Side-chain replacements in a minibinder against the Rap1a immunity protein domain-containing protein

The target is the Rap1a immunity protein domain-containing protein, or possibly one domain of it.

Target sequence: MKTWMAVGVVLAALQASGMVFADDGGDGVKFVKSCKGLLRYWDGKPSETDYDAGAMGYCVGVVHGVRGTLQILGGELKDDRLRVCLPDDYIEQAGVRAVVKYLDEHPEKLTSLVVSVTMLALRSSYPCK

Starting binder sequence: LSLKEILFLIYFLLFNYQFNFIAEHDPDFAKDPDAQKKFADDFLKDFKKDVPKNVKILEKILN

The predicted pose of the binder on its target:
Amino acid sequence: MKTWMAVGVVLAALQASGMVFADDGGDGVKFVKSCKGLLRYWDGKPSETDYDAGAMGYCVGVVHGVRGTLQILGGELKDDRLRVCLPDDYIEQAGVRAVVKYLDEHPEKLTSLVVSVTMLALRSSYPCK
Amino acid sequence: LSLKEILFLIYFLLFNYQFNFIAEHDPDFAKDPDAQKKFADDFLKDFKKDVPKNVKILEKILN
């Protein structure tokens, strides 16, 4: 029975307290760190640093909220500025990777609001021709 | 739709996804109404702070 390992993982997640994180908004530095942590988690990498369920949920939640909104409104409202063209095999992990790539390429955007930056990242990675 | 309505939909989807993600990965959160209420209250505070700022930035991005 691996109770000590399971307890350590659960307690580490609870101690992270990252369930509450968007203190002022516009903190792209914290956002990209959360997304990189989520990617490490999905890649199955062990870590002594806490995997923060709140921070990870925030990252993929932002990507999901922006992507879903763009697909709903881009299709219904026919606003080309809001359209993205996702591949048929898209999963939200791909969107999270696209956001991390965008912010690594655009460090000046790290002071911008995360919802806005995510919209730019998805439009940059999934343009419609 | 106005930019404010676009942002509301984004944050609505964000809230539901983040909430469910935390509950799936943290069983104590899933069973704790007070922690859930605190999360929702803090999320609403952040939403209120973010909307005016995001409207300004989105206007520049979309124009």

Every structure here is a computed model, and every binding outcome is a prediction drawn from those models, not a measurement.

Does K53L, in the binder's third helix, leave binding intact? Result: Yes, predicted binding is essentially untouched. The lysine rests against target L113, and leucine does the same from a shifted pose, which suggests that the positive charge matters little here. The starting design remains the parent, the best design so far, on which each mutant is built.

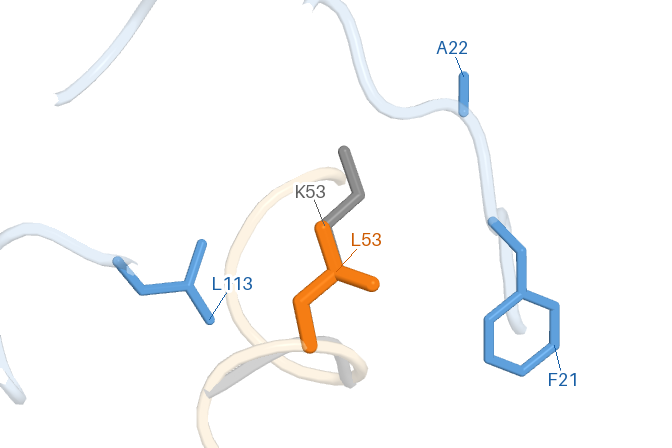
K53L near target F21, A22 and L113, with the old side chain gray, the new one orange and target residues blue. The close-ups each come from a single predicted structure, whose polar contacts are dashed; only those that persist from model to model count as bonds in the text.

Should we worry that L14W, in the first helix, might wreck binding? Result: No, it is predicted to enhance it. Leucine lies against target Y58, G61 and V62; tryptophan keeps them and also reaches V114 and V115. Glycine has no side chain, so the surface around G61 plausibly offers room that the broad indole ring fills better. As the pose adjusts, binder L13 leaves target G65, and binder Q18 loses its hydrogen bond to the backbone of target G54. This mutant becomes the parent.

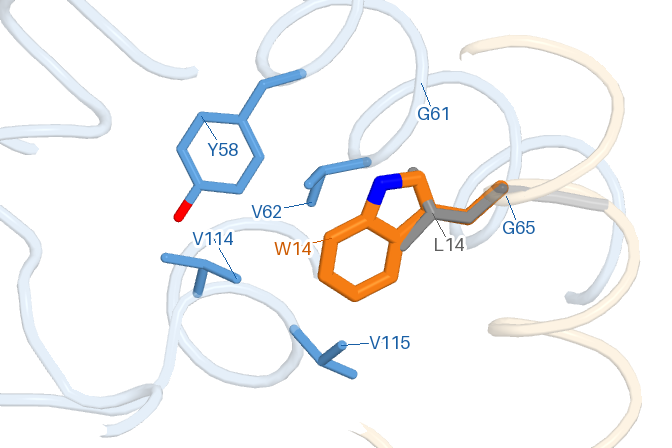
L14W among target Y58, G61, V62, G65, V114 and V115.

Is the binder improved by F47Y, in the third helix? Result: It appears not; predicted binding hardly changes. Phenylalanine touches the target's L14, whereas tyrosine, with its added hydroxyl, finds no lasting partner. That contact seems dispensable, and the parent stays.

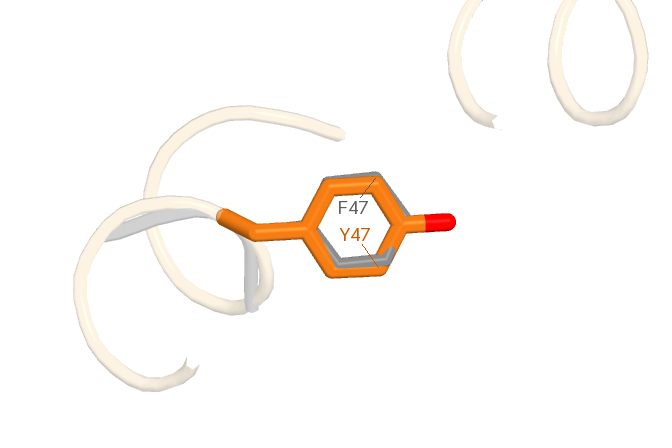
F47Y, with no target residue near enough to be drawn.

Does the N54I mutant, also in the third helix, show enhanced affinity over the parent? Result: No, its predicted affinity is diminished. Isoleucine keeps asparagine's contact with target L113 and adds V115. But the binder shifts, and its L9, W14 and I61 lose touch with target L73, V114 and L120, respectively. The branched side chain may buy local packing at the expense of the wider fit, and N54 is kept.

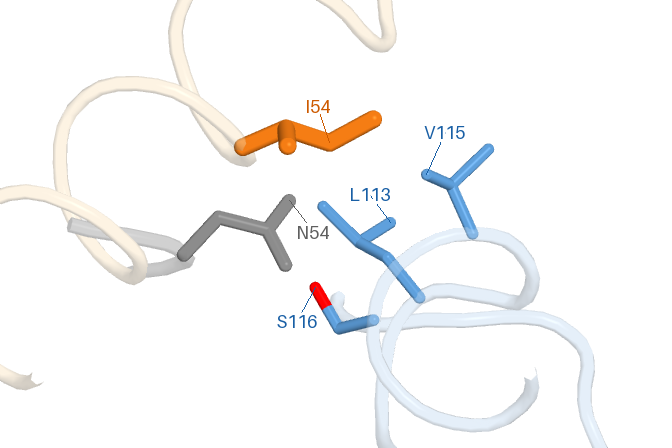
N54I beside target L113, V115 and S116.

Does I6V, early in the first helix, make the binder hold the target less well? Result: No, it is predicted to bind just as well. Valine is one carbon smaller but still reaches target L73. Binder W14 slips away from target V114 at no evident cost. With nothing gained, the parent keeps I6.

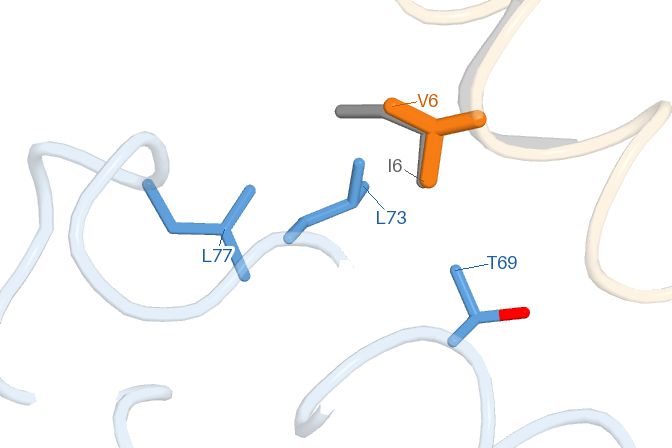
I6V with target T69, L73 and L77.

Does binding survive I61Q, near the end of the third helix? Result: Yes, it is essentially unchanged in the model. Isoleucine sits against target S116 and L120, while its backbone hydrogen-bonds to target R81. Glutamine keeps L120, gives up the R81 bond and forms one with S116, and binder W14 loses target V115. These gains and losses may cancel, and the replacement is not adopted.

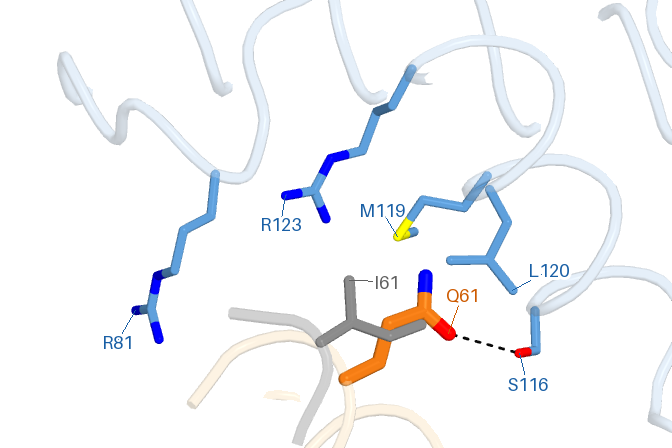
I61Q near target R81, S116, M119, L120 and R123.

Is there reason to fear that L58F, in the third helix, spoils binding? Result: No, it seems to leave predicted binding alone. Leucine touches target M119, and the larger ring extends to V115 and S116 as well. Touching more of the target does not necessarily make a better design, and L58 stays.

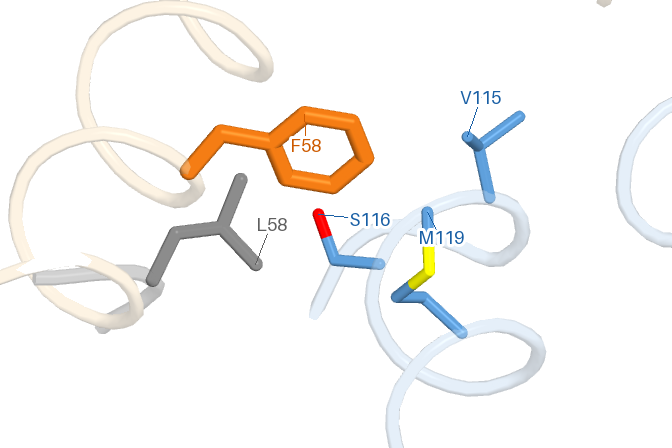
L58F against target V115, S116 and M119.

Does I22L, in the first helix, make this a better binder? Result: Apparently not; computed binding is about the same. Moving the side chain's branch point trades contact with target G54 for its neighbor A53, which binder F21 now also touches. Either hydrophobic shape seems acceptable, and the parent is unchanged.

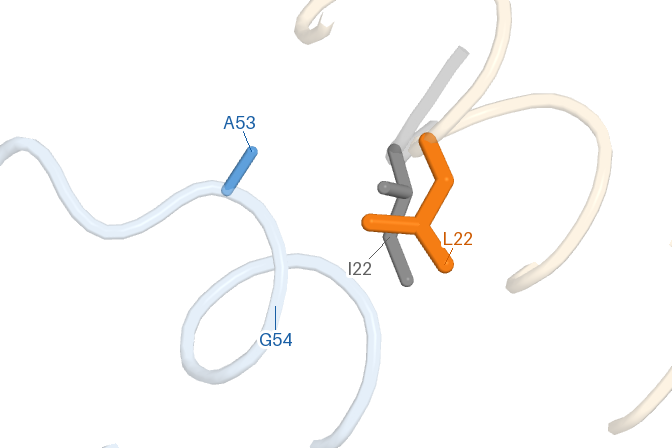
I22L beside target A53 and G54.

Does D46Q, in the third helix, raise affinity above the parent's? Result: No, predicted affinity is comparable. Aspartate only grazes the target's F21, and the longer, neutral glutamine brushes target F21, A22 and D23. Such glancing contacts probably contribute little, and D46 remains.

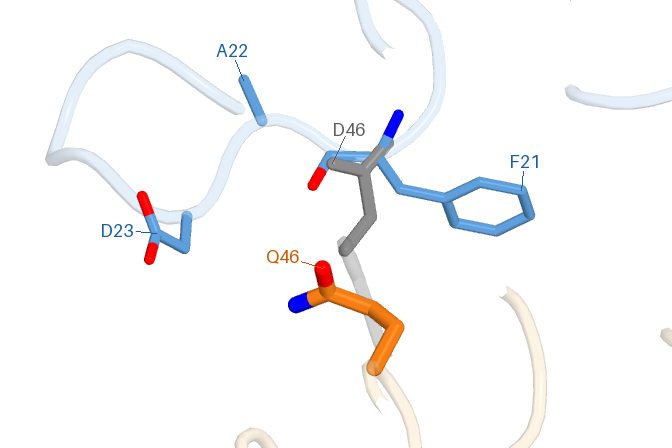
D46Q near target F21, A22 and D23.

Does the D46N mutant bind less well than the parent? Result: No, just as well, by prediction. Asparagine removes the charge while keeping roughly the same size, and it makes no stable contact with the target. Taken with the glutamine mutant, this suggests that the charge at position 46 is neither needed nor harmful. The parent stands.

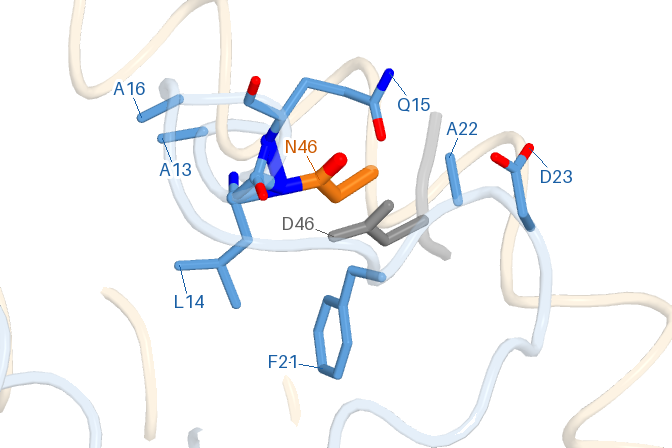
D46N with nearby target residues, including A13, Q15, F21 and D23.

Does F21Y, in the binder's first helix, leave binding intact? Result: Yes, modelled binding is much as before. Both rings lie across target M56, G57 and V60. The shared aromatic ring probably does the work, since the hydroxyl adds no hydrogen bond to the target. Phenylalanine is retained.

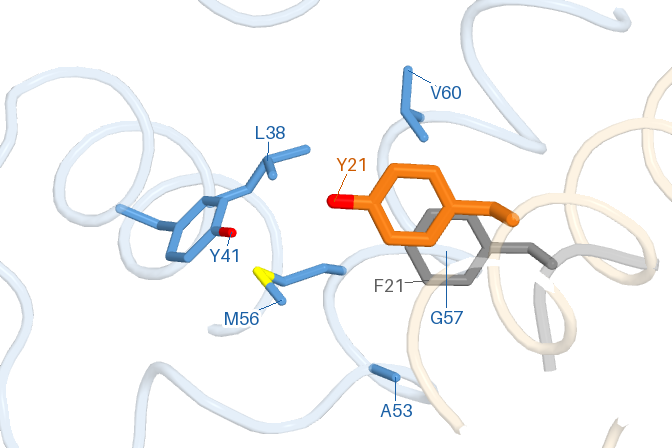
F21Y among target L38, Y41, A53, M56, G57 and V60.

Should we be concerned that D42I, in the third helix, might damage binding? Result: Yes, binding is predicted to worsen. Aspartate has no settled partner on the target, whereas isoleucine meets target A13, and binder L13 regains target G65. These added contacts do not explain the decline. The parent keeps D42.

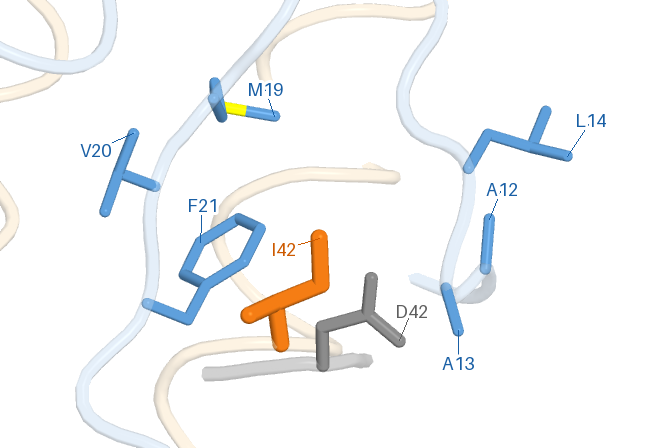
D42I near target A12, A13, L14, M19, V20 and F21.

Is the binder improved by D26N, in the loop after the first helix? Result: It appears so; predicted binding is better. Aspartate and asparagine alike only skim target A53, but in the shifted pose binder F21 gains contact with target L38. Removing the charge may help this end of the helix settle, although the contacts of residue 26 itself offer no explanation. D26N joins L14W in the parent.

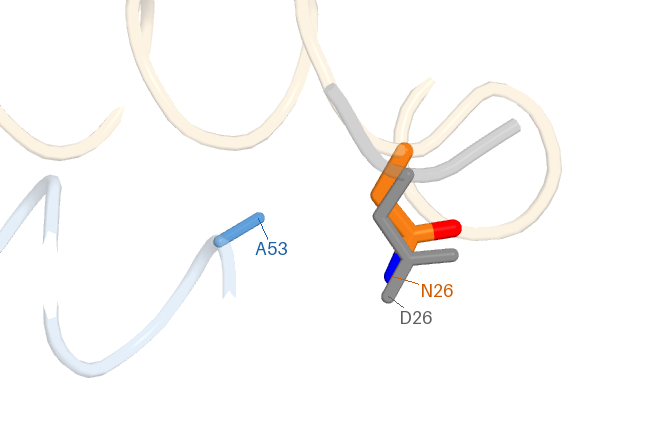
D26N beside target A53.

Does I57E, in the third helix, give enhanced affinity over that parent? Result: Yes, predicted affinity is enhanced. Isoleucine leans on target L113 and S116. Glutamate keeps both, adds S112, and hydrogen-bonds to the L113 backbone and to S116. Its carbon stem can still pack while its carboxylate accepts hydrogen bonds, which probably suits this partly polar patch. Elsewhere, the backbone of binder L1 bonds to target R81, binder I6 reaches target L82, and binder K53 touches target L113, so the new pose may contribute too. The replacement is carried forward.

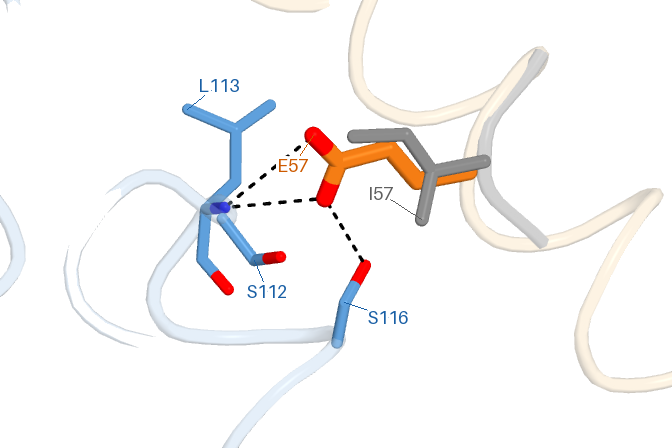
I57E with target S112, L113 and S116.

Does the K49D mutant, a charge reversal in the third helix, bind less well than the parent? Result: No, it is expected to bind about equally. Lysine rests on the target's F21, while the shorter aspartate holds no lasting contact, and binder K53 comes away from target L113. Neither lysine contact appears essential, but with no gain the parent keeps K49.

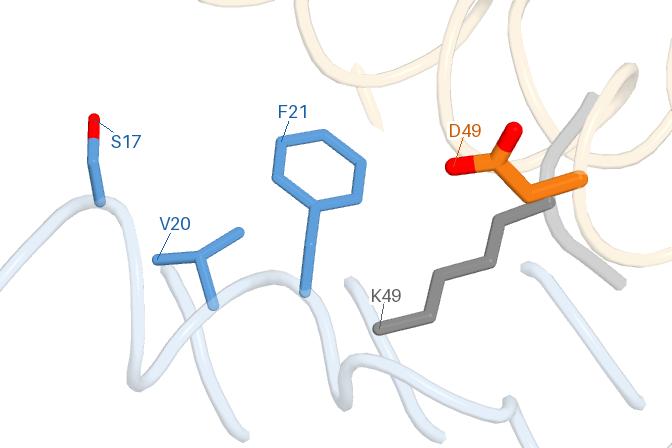
K49D near target S17, V20 and F21.

Does L13F, in the first helix, preserve binding? Result: No, it impairs predicted binding. Leucine sits on target G68, and phenylalanine spreads over G65, G68, T69 and I72. Meanwhile, binder L1 loses its backbone hydrogen bond to target R81, binder L9 leaves target I72, and binder L62 leaves target M119. The ring may be too bulky for this close approach between helices, displacing other parts of the binder. L13 stays.

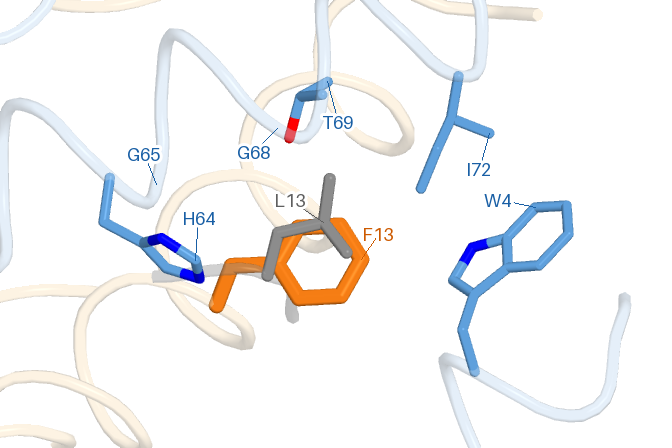
L13F among target W4, H64, G65, G68, T69 and I72.

Need we worry about K38R, in the third helix? Result: No, it seems to leave computed binding alone. Both side chains are long and positively charged, and neither engages the target consistently, so there is probably little to gain or lose. The parent is retained.

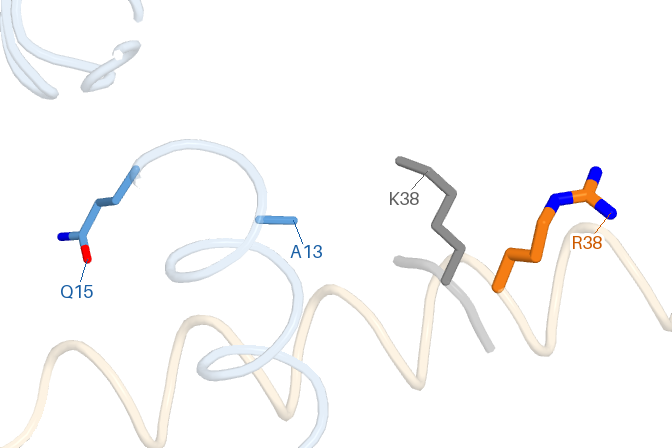
K38R with target A13 and Q15.

The best design overall carries L14W+D26N+I57E. It is predicted to bind far better than the start, and its interface is modelled with confidence.

Final binder sequence: LSLKEILFLIYFLWFNYQFNFIAEHNPDFAKDPDAQKKFADDFLKDFKKDVPKNVKELEKILN

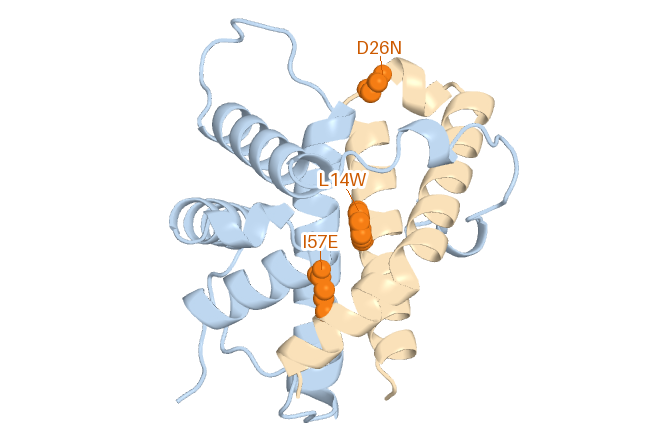
The whole final complex, with the target pale blue, the binder pale orange and the side chains of L14W+D26N+I57E as orange spheres.

So what does this target want from a binder? The predictions favor a largely hydrophobic first helix laid along the target's glycine-rich helix, from about G54 to L73. Aromatic binder residues W14, Y17 and F21 cover the surface around target G57 and G61, with tryptophan preferred to leucine at 14 and either phenylalanine or tyrosine accepted at 21. Aliphatic binder residues I6, L9, I10 and L13 continue that face, while binder H25 hydrogen-bonds to target Y41. In the following loop, neutral asparagine is favored over aspartate at 26.

On the third helix, the predictions favor glutamate at 57, where it can bond to target S116 and the backbone of L113. Binder L58, I61 and L62 pack around target M119, though phenylalanine is tolerated at 58 and glutamine at 61. The replacements tried at 38, 46, 47, 49 and 53 make little difference.

What the predictions disfavor is phenylalanine at 13 and isoleucine at 42 or 54. Each adds local contact, yet each mutant fares worse, and at 13 and 54 contacts are lost elsewhere. Extra hydrophobic surface is best judged by how the whole binder sits afterward.